The starting design is a 90-residue helical minibinder. Its second and fourth helices lie against a helical surface, rich in arginine and lysine, on its target, a bacterial Rho termination factor N-terminal domain-containing protein.

Target sequence: MPYTYDELKGKTVAELREIAAGIEHEAVQGYTQLNKEHLLAALAKALNLDTHTRHKVTGIDKANVKSQMKALKKERDAALETHDRAQLKKVRRQMHALRRSLRRSAASVAKKEKK

Starting binder sequence: SLDDDIDLFEKLAIEARKNGPPSEDQIVATGRQFNKITDAVADLGIMGNEDQFEYYKDKFGDLLDRLVKKYPNDQWLKDMREEFIDIFSD

Folding the sequences together gives this model.
């Protein structure tokens, strides 16, 4: 899950295979046939590893976006009550940007499944 | 259900316009129903229910088109249709 490339590089091929077995990603397909060098590259790709950047679990990001969306819905409803069309447009645009981000993330995961 | 929600929106929009322009309360009620529907349709897309997302997006979009044609001088309906397009572009 939250591995750096350096952490993976220090592991045995058996340990890397265990990590690969828990990942649903095309890059690690056939992981039992890869040597350590190729398996390490596949895991780095599957886990989207960067030398500088830590990536977070998507569930936590979704909860944060859900909280932001709840706040924006309150702003939208308040703007509707006051007939503030400019504020309605502004808030709906912000909501759309958040929803588009969530939808793109969900679509990316779904399209990486076999088929 | 989204079918029931869309039917209610149509009823609210038509009732609000039977005797001239809608009151402020009717604008808010119709707007709240618009918000409920667009939220539910957007959530279908986020959950990956693409067939249902496209179906209900098209169903509600078609209703908005019919309402704007029926009430061509109603700025709130035109704004709602414009906002619907903005929300679901892309």
């Amino acid at each position: 899950m939250p591995y750096t490339y350096d952490e993976l590089k220090g592991k045995t091929v058996a340990e890397l295979r265990e990590i690969a077995a828990g990942i649903e990603h095309e890059a690690v397909q056939g992981y039992t046939q890869l040597n350590k060098e190729h398996l390490l590259a596949a895991l780095a790709k599957a886990l989207n590893l960067d030398t500088h950047t830590r990536h977070k679990v998507t569930g936590i990001d979704k909860a944060n976006v859900k909280s932001q969306m709840k706040a924006l819905k309150k702003e939208r409803d308040a703007a509707l009550e006051t007939h503030d069309r400019a504020q309605l447009k502004k808030v709906r645009r912000q909501m759309h940007a958040l929803r588009r981000s969530l939808r793109r993330s969900a679509a990316s995961v779904a399209k990486k499944e076999k088929k | 259900s989204l079918d029931d929600d869309i039917d209610l929106f149509e009823k609210l929009a038509i009732e609000a316009r039977k005797n001239g322009p809608p009151s402020e309360d009717q604008i808010v009620a119709t707007g709240r129903q618009f918000n409920k529907i667009t939220d539910a349709v957007a959530d279908l897309g986020i959950m990956g229910n693409e067939d249902q997302f496209e179906y209900y997006k098209d169903k509600f979009g078609d209703l908005l088109d019919r309402l704007v044609k029926k009430y061509p001088n109603d700025q709130w309906l035109k704004d709602m249709r414009e906002e619907f397009i903005d929300i679901f572009s892309d």

From the binder's second helix, Asp39 forms salt bridges with target Lys73, Arg76 and Arg99, while Arg32 pairs with target Glu81. The fourth helix and the tail after it follow the target from His83 to Arg100.

All structures and binding changes here are computed, reflecting a model's assessment of each variant's interface rather than a measurement. Each design is made by editing the best binder so far, called the template, and is compared with it.

## Design 1: position 31

The edit is glycine 31 to phenylalanine, at a second-helix site that grazes target Leu80. Binding with this edit is predicted to worsen, and the template stays. No reliable arrangement of the complex emerges. Glycine has no side chain, so a plausible reason is that the helices approach too closely here to admit a ring.

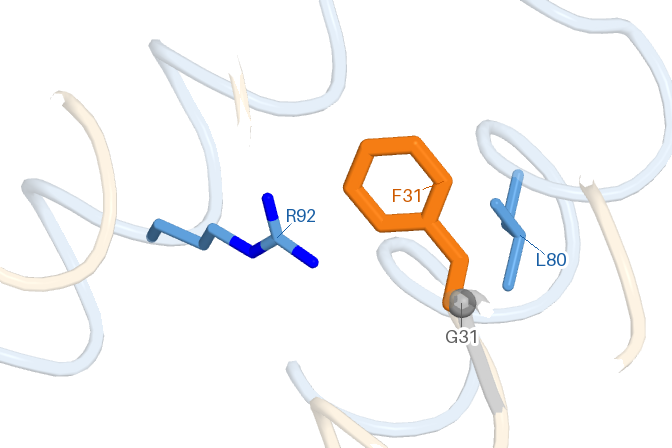
Glycine 31 to phenylalanine, laid onto the template's pose near target Leu80 and Arg92, with the old residue gray, the new one orange and target residues blue. Only one of the repeated predictions is pictured each time, with dashes for its possible hydrogen bonds; only those that persist from model to model count as bonds in the text.

## Design 2: positions 35 and 50

The edits are asparagine 35 to lysine and glutamate 50 to tyrosine. Asn35 rests against target Arg76 and hydrogen-bonds to Arg92, while Glu50, in the third helix, pairs with target Arg103. Against the target, this binder is a large predicted regression from the template. It cannot be placed with confidence. Adding a positive charge among arginines and removing a negative one could both contribute.

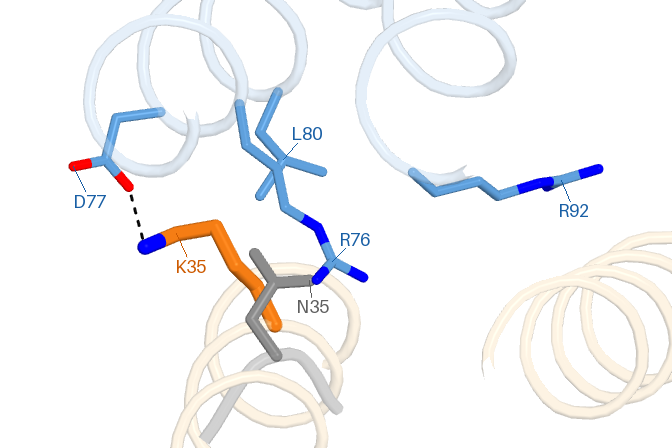
Asparagine 35 to lysine, with target Arg76, Asp77, Leu80 and Arg92.

## Design 3: positions 35 and 89

Asparagine 35 to glutamine lengthens the amide that meets target Arg76 and Arg92, and serine 89 to glycine trims a tail residue that brushes target His96. When these edits are introduced, the modelled complex is weaker. Its geometry is uncertain. The longer amide may misplace a hydrogen bond, or glycine may loosen the tail.

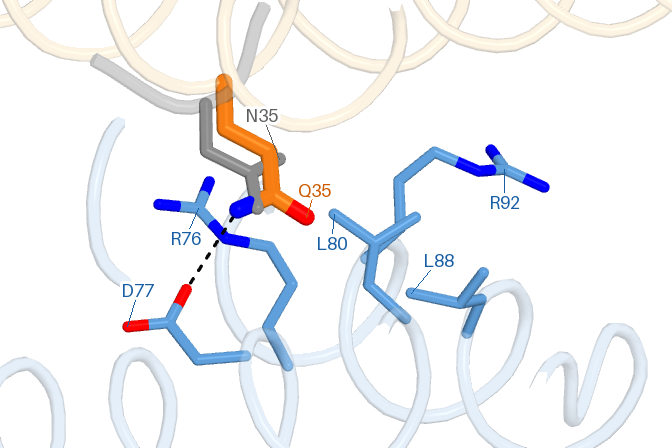
Asparagine 35 to glutamine, among target Arg76, Asp77, Leu80, Leu88 and Arg92.

## Design 4: positions 24 and 27

The edits, early in the second helix, are glutamate 24 to arginine and isoleucine 27 to leucine. Glu24 lies against target His83, and Ile27 skims target Leu80 and His83. Under these edits, the interface is expected to become neither stronger nor weaker, so neither is kept. Arg24 hydrogen-bonds to target His83 and the backbone of Glu81. Binder Glu83 gains a salt bridge to target Arg85, while binder Trp76 leaves target His83. Extra polar contacts need not help, perhaps because they replace bonds to water.

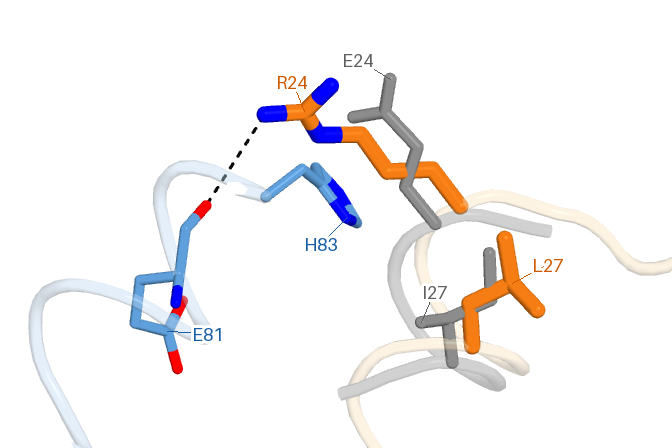
Glutamate 24 to arginine and isoleucine 27 to leucine, beside target Glu81 and His83.

## Design 5: positions 31 and 39

This design combines glycine 31 to methionine, beside target Leu80, with aspartate 39 to glutamine, at the salt bridges to target Lys73, Arg76 and Arg99. Predicted binding with this pair worsens sharply. The model finds no dependable placement. Crowding at 31 and loss of charge at 39 are both reasonable explanations.

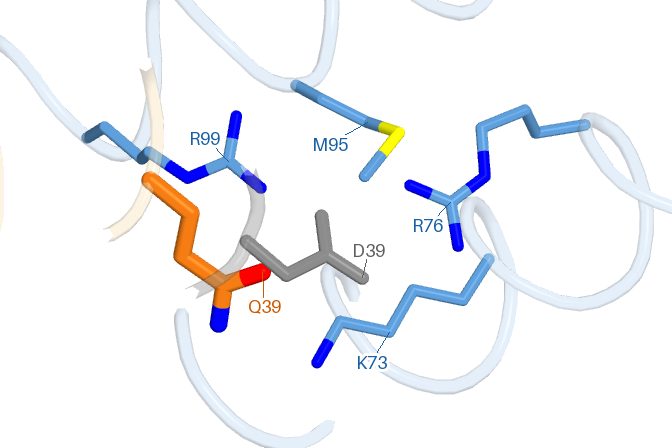
Aspartate 39 to glutamine, with target Lys73, Arg76, Met95 and Arg99.

## Design 6: positions 76 and 79

In the fourth helix, the edits are tryptophan 76 to glutamine and aspartate 79 to glutamate. Trp76 leans on target His83 and Arg85, and Asp79 pairs with that arginine. The computed result is essentially no change from the template, which stays. Glu79 keeps the salt bridge, while Gln76 makes no lasting contact. Binder Ile46, Glu50 and Ile87 lose their links to target Arg99, Arg103 and His96, respectively. The tryptophan ring appears dispensable here.

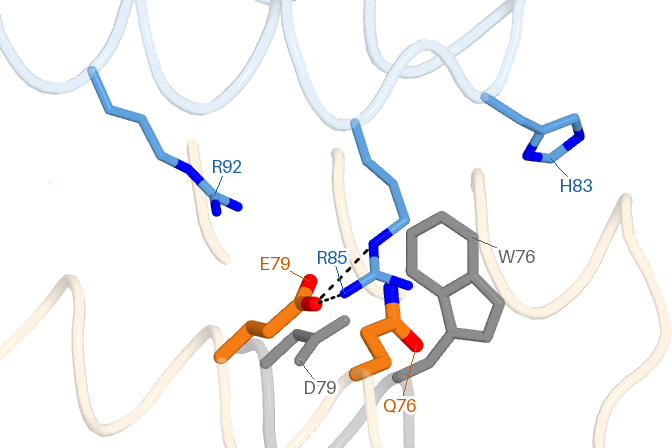
Tryptophan 76 to glutamine and aspartate 79 to glutamate, near target His83, Arg85 and Arg92.

## Design 7: position 87

The edit is isoleucine 87 to glutamine, late in the fourth helix, where Ile87 makes a backbone hydrogen bond to target His96. When it is introduced, the predicted complex is tighter, and this design becomes the template. The backbone bond persists and binder Trp76 loses contact with target His83, so the contacts do not explain the gain. A polar side chain may simply suit these charged surroundings better.

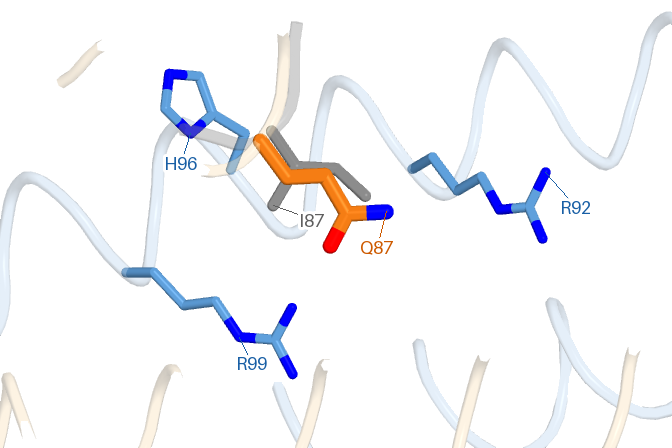
Isoleucine 87 to glutamine, with target Arg92, His96 and Arg99.

## Design 8: positions 39 and 46

The edits are aspartate 39 to valine and isoleucine 46 to glutamine. In the new template, Asp39 touches target Lys73 and pairs with Arg76 and Arg99, while Ile46 meets target Leu102. Under these edits, the interface is expected to become much weaker. No trustworthy pose results. Valine cannot form salt bridges and glutamine is a poorer partner for leucine, so either may be responsible.

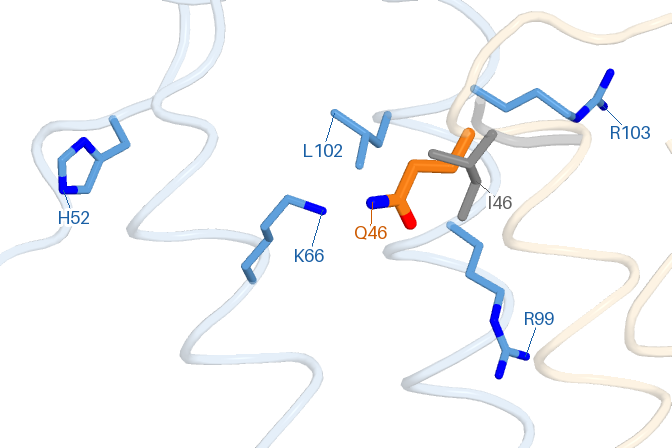
Isoleucine 46 to glutamine, with target residues including Arg99, Leu102 and Arg103.

## Design 9: positions 24 and 83

The edits are glutamate 24 to aspartate and glutamate 83 to methionine. Glu24 touches target His83, and binder Glu83 lies against target Arg92 without a salt bridge. Binding with this pair is predicted to improve, and both edits join Gln87 in the template.

Asp24 keeps its histidine contact, while Met83 nestles against target Leu88, Lys89 and Arg92. Binder Ile27 and Trp76 gain contacts with target His83 and Leu80, respectively, and binder Thr38 hydrogen-bonds to target Arg92. Methionine probably suits the leucine and the hydrocarbon stems of the basic residues, although its effect is not isolated.

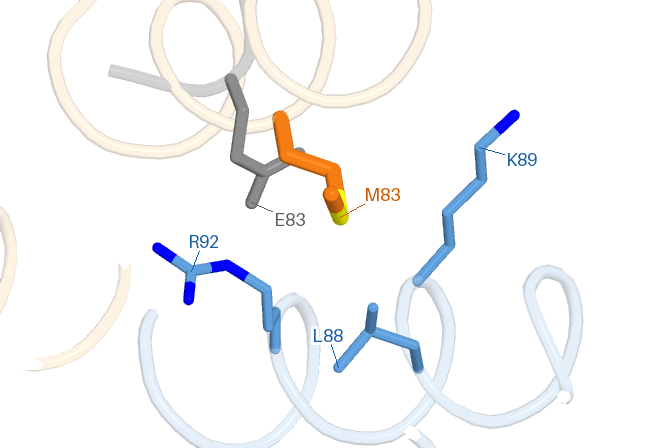
Glutamate 83 to methionine, with target Leu88, Lys89 and Arg92.

## Design 10: positions 39 and 90

Aspartate 39 to glutamate lengthens the acid paired with target Lys73, Arg76 and Arg99. Aspartate 90 to leucine replaces the terminal residue, which hydrogen-bonds to target His96 and pairs with Arg100. This binder is a predicted regression from the template. Glu39 keeps target Lys73 and Arg76 but loses Arg99, and Leu90 has no stable partner. Reach at 39, charge at 90, or both may matter.

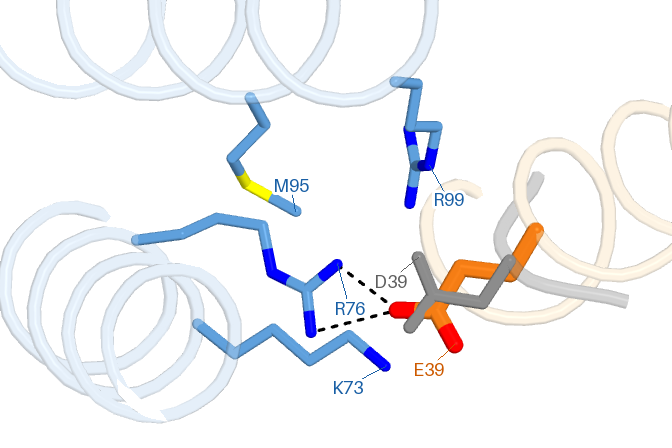
Aspartate 39 to glutamate, with target Lys73, Arg76, Met95 and Arg99.

## Design 11: positions 35 and 39

The edits are asparagine 35 to lysine and aspartate 39 to tryptophan, a helical turn apart. Together, the old residues engage target Lys73, Arg76, Arg92 and Arg99. When both edits are introduced, the modelled complex is far weaker. Its arrangement is unresolved, but a positive charge and a bulky ring are probably poor matches for this basic patch.

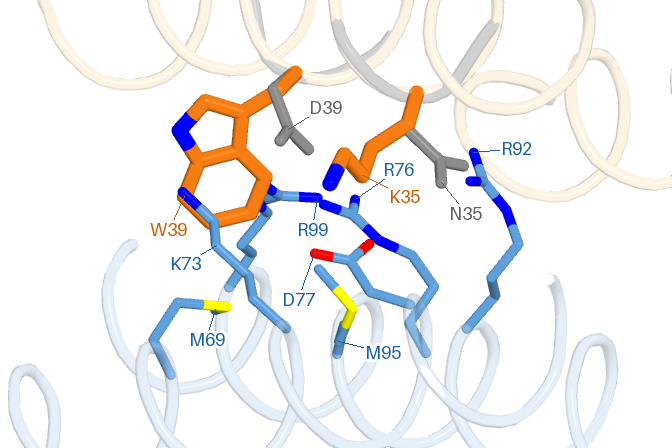
Asparagine 35 to lysine and aspartate 39 to tryptophan, laid onto the template's pose near target Lys73, Arg76, Arg92 and Arg99.

## Design 12: positions 45 and 79

The edits are glycine 45 to glutamate and aspartate 79 to alanine. Gly45, in the second helix, just reaches target Arg103, while Asp79 now pairs with target Arg85 and Lys89. Under these edits, the computed interface becomes neither stronger nor weaker, and the template stays. Glu45 forms a salt bridge with target Arg103, while Ala79 only brushes target Arg85. A gain at one site may offset a loss at the other.

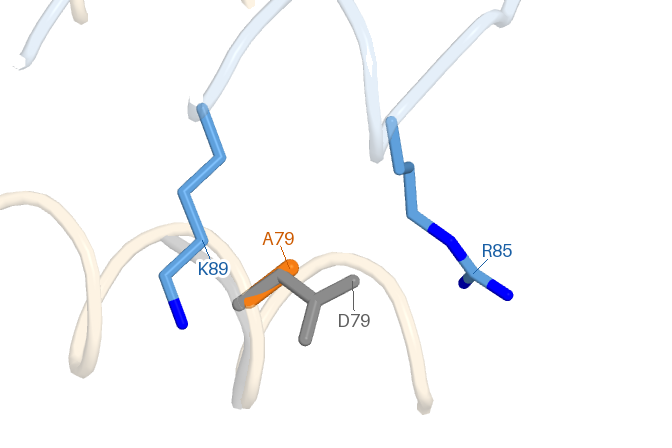
Aspartate 79 to alanine, with target Arg85 and Lys89.

## Design 13: positions 24 and 90

This design joins aspartate 24 to glutamine, against target His83, with aspartate 90 to histidine, at the contact with target His96 and Arg100. Predicted binding with these edits worsens. Gln24 still meets target His83, but His90 retains neither the hydrogen bond nor the salt bridge. The tail is the likelier cause, though both edits remove negative charge.

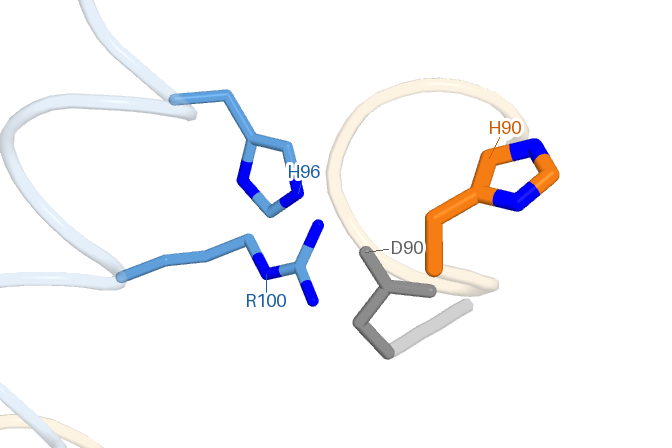
Aspartate 90 to histidine, with target His96 and Arg100.

## Design 14: positions 28 and 51

The edits are valine 28 to isoleucine and aspartate 51 to glutamate. Val28 sits against target Glu81, while Asp51, in the third helix, has no consistent target contact. The prediction is a step back from the template.

Ile28 touches target Glu81 and His83, and Glu51 remains unengaged. Binder Asp24 and Gln87 add contacts with target His83 and His96, but binder Thr38, Trp76 and Met83 lose theirs with target Arg92, Leu80 and Leu88, respectively. Extra bulk at 28 may shift how the binder sits.

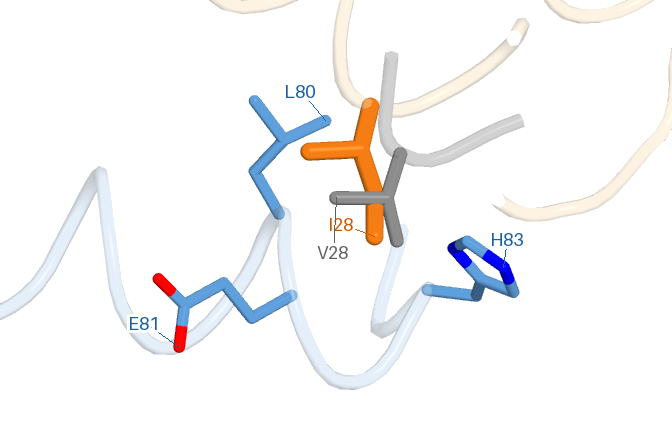
Valine 28 to isoleucine, with target Leu80, Glu81 and His83.

## Design 15: position 28

The sole edit is valine 28 to phenylalanine, again at the contact with target Glu81. When it is introduced, the predicted complex is weaker. The ring reaches target Leu80 and Glu81, but binder Arg32 loses its salt bridge to that glutamate. As with isoleucine, a larger side chain seems to gain local contact at the expense of other interactions.

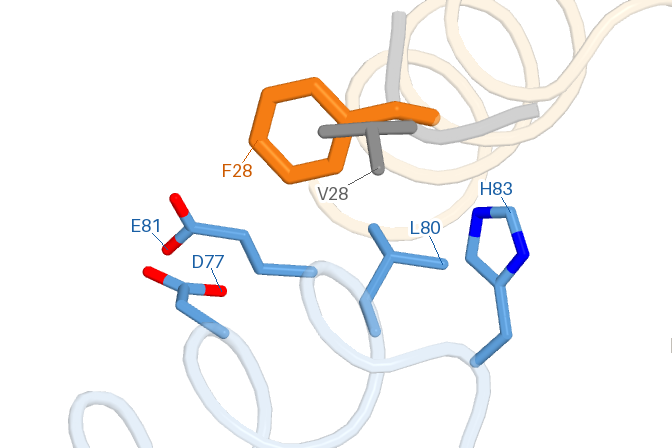
Valine 28 to phenylalanine, with target Asp77, Leu80, Glu81 and His83.

## Design 16: positions 31 and 90

The edits are glycine 31 to lysine, next to target Leu80, and aspartate 90 to serine, where the tail holds target His96 and Arg100. Under this pair, the interface is expected to become far weaker. No convincing pose is found. Lysine may crowd the interface and repel nearby arginines, while serine lacks the acidic side chain.

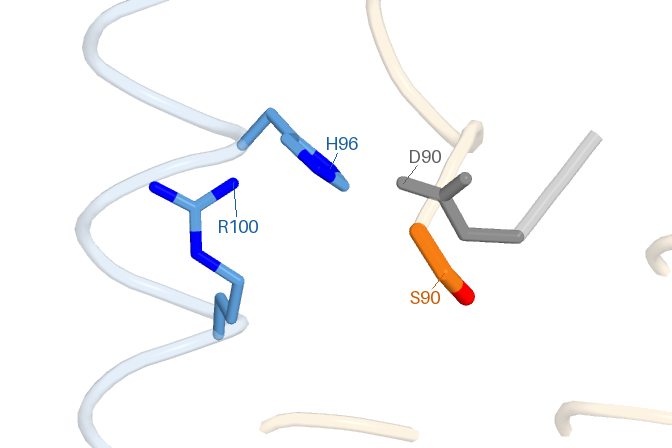
Aspartate 90 to serine, with target His96 and Arg100.

## Design 17: positions 39 and 46

The edits are aspartate 39 to alanine and isoleucine 46 to leucine. Both old residues contact target Arg99, and Asp39 also pairs with target Lys73 and Arg76. Modelled binding with these edits worsens greatly. The new contacts cannot be read reliably. Since leucine is a conservative replacement, suspicion falls mainly on the missing acid.

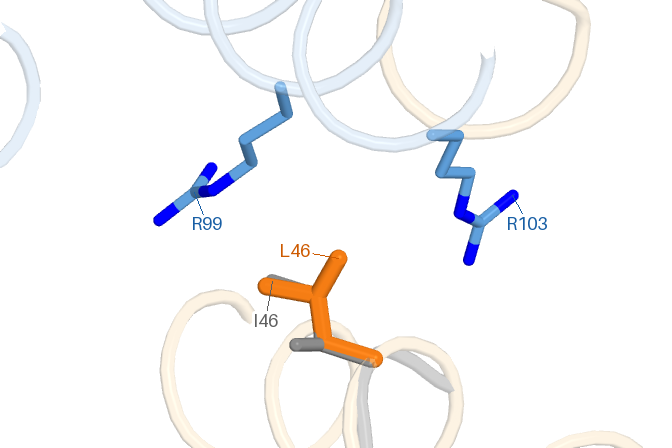
Isoleucine 46 to leucine, laid onto the template's pose near target Arg99 and Arg103.

## Design 18: positions 86 and 88

The edits, both in the fourth helix, are aspartate 86 to glutamate and phenylalanine 88 to methionine. Asp86 lightly touches target His96, and Phe88 has no regular target partner. This binder is a predicted improvement on the template and replaces it.

Glu86 forms a salt bridge with target Arg93 and a backbone hydrogen bond to His96. Binder Glu82, Gln87 and Ser89 gain contacts with target Arg93, Arg92 and His96, respectively, while binder Thr38, Trp76 and Met83 release target Arg92, Leu80 and Leu88. Glutamate's longer reach is a plausible cause, but an indirect effect of Met88 cannot be excluded.

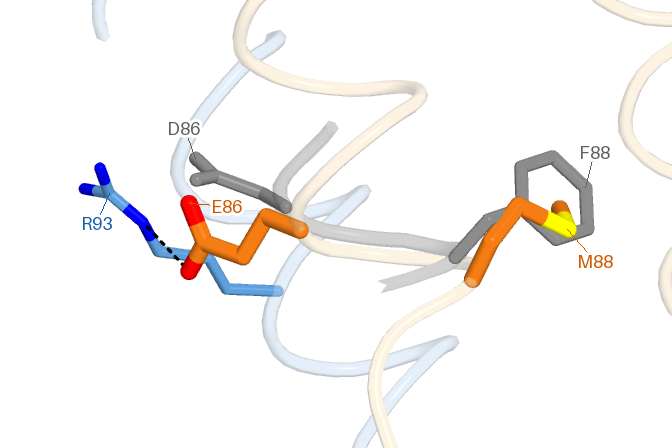
Aspartate 86 to glutamate and phenylalanine 88 to methionine, with target Arg93.

## What the target asks of a binder

Design 18 is the best overall, with a confidently modelled interface and far better predicted binding than the start. It carries forward Asp24, Met83, Glu86, Gln87 and Met88.

Final binder sequence: SLDDDIDLFEKLAIEARKNGPPSDDQIVATGRQFNKITDAVADLGIMGNEDQFEYYKDKFGDLLDRLVKKYPNDQWLKDMREMFIEQMSD

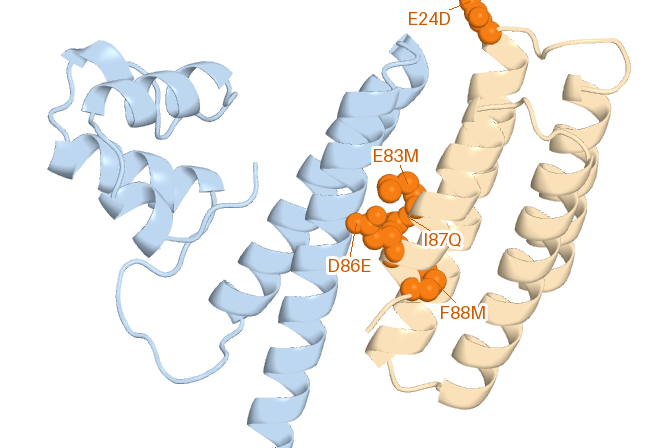
The whole final complex, with the target pale blue, the binder pale orange and side chains that differ from the start as orange spheres.

The predictions favor acids placed within reach of the target's basic side chains. On the binder's second helix, this means aspartate at 39, facing target Lys73, Arg76 and Arg99, supported by asparagine at 35. Nearby, they favor compact residues, glycine at 31 and valine at 28, with binder Arg32 paired to target Glu81.

On the fourth helix, they favor methionine at 83 against target Lys89 and Arg92, glutamate at 86 toward target Arg93, and polar glutamine at 87. Aspartate at 90 also appears worth keeping, although it makes no steady contact in the final model. Positions 76 and 79 seem more tolerant.

The predictions argue against bulk at 28 or 31, a longer or positive side chain at 35, and replacement of the aspartates at 39 and 90. Only positions 28, 31 and 87 are tested by single edits, so the other preferences remain inferences from pairs.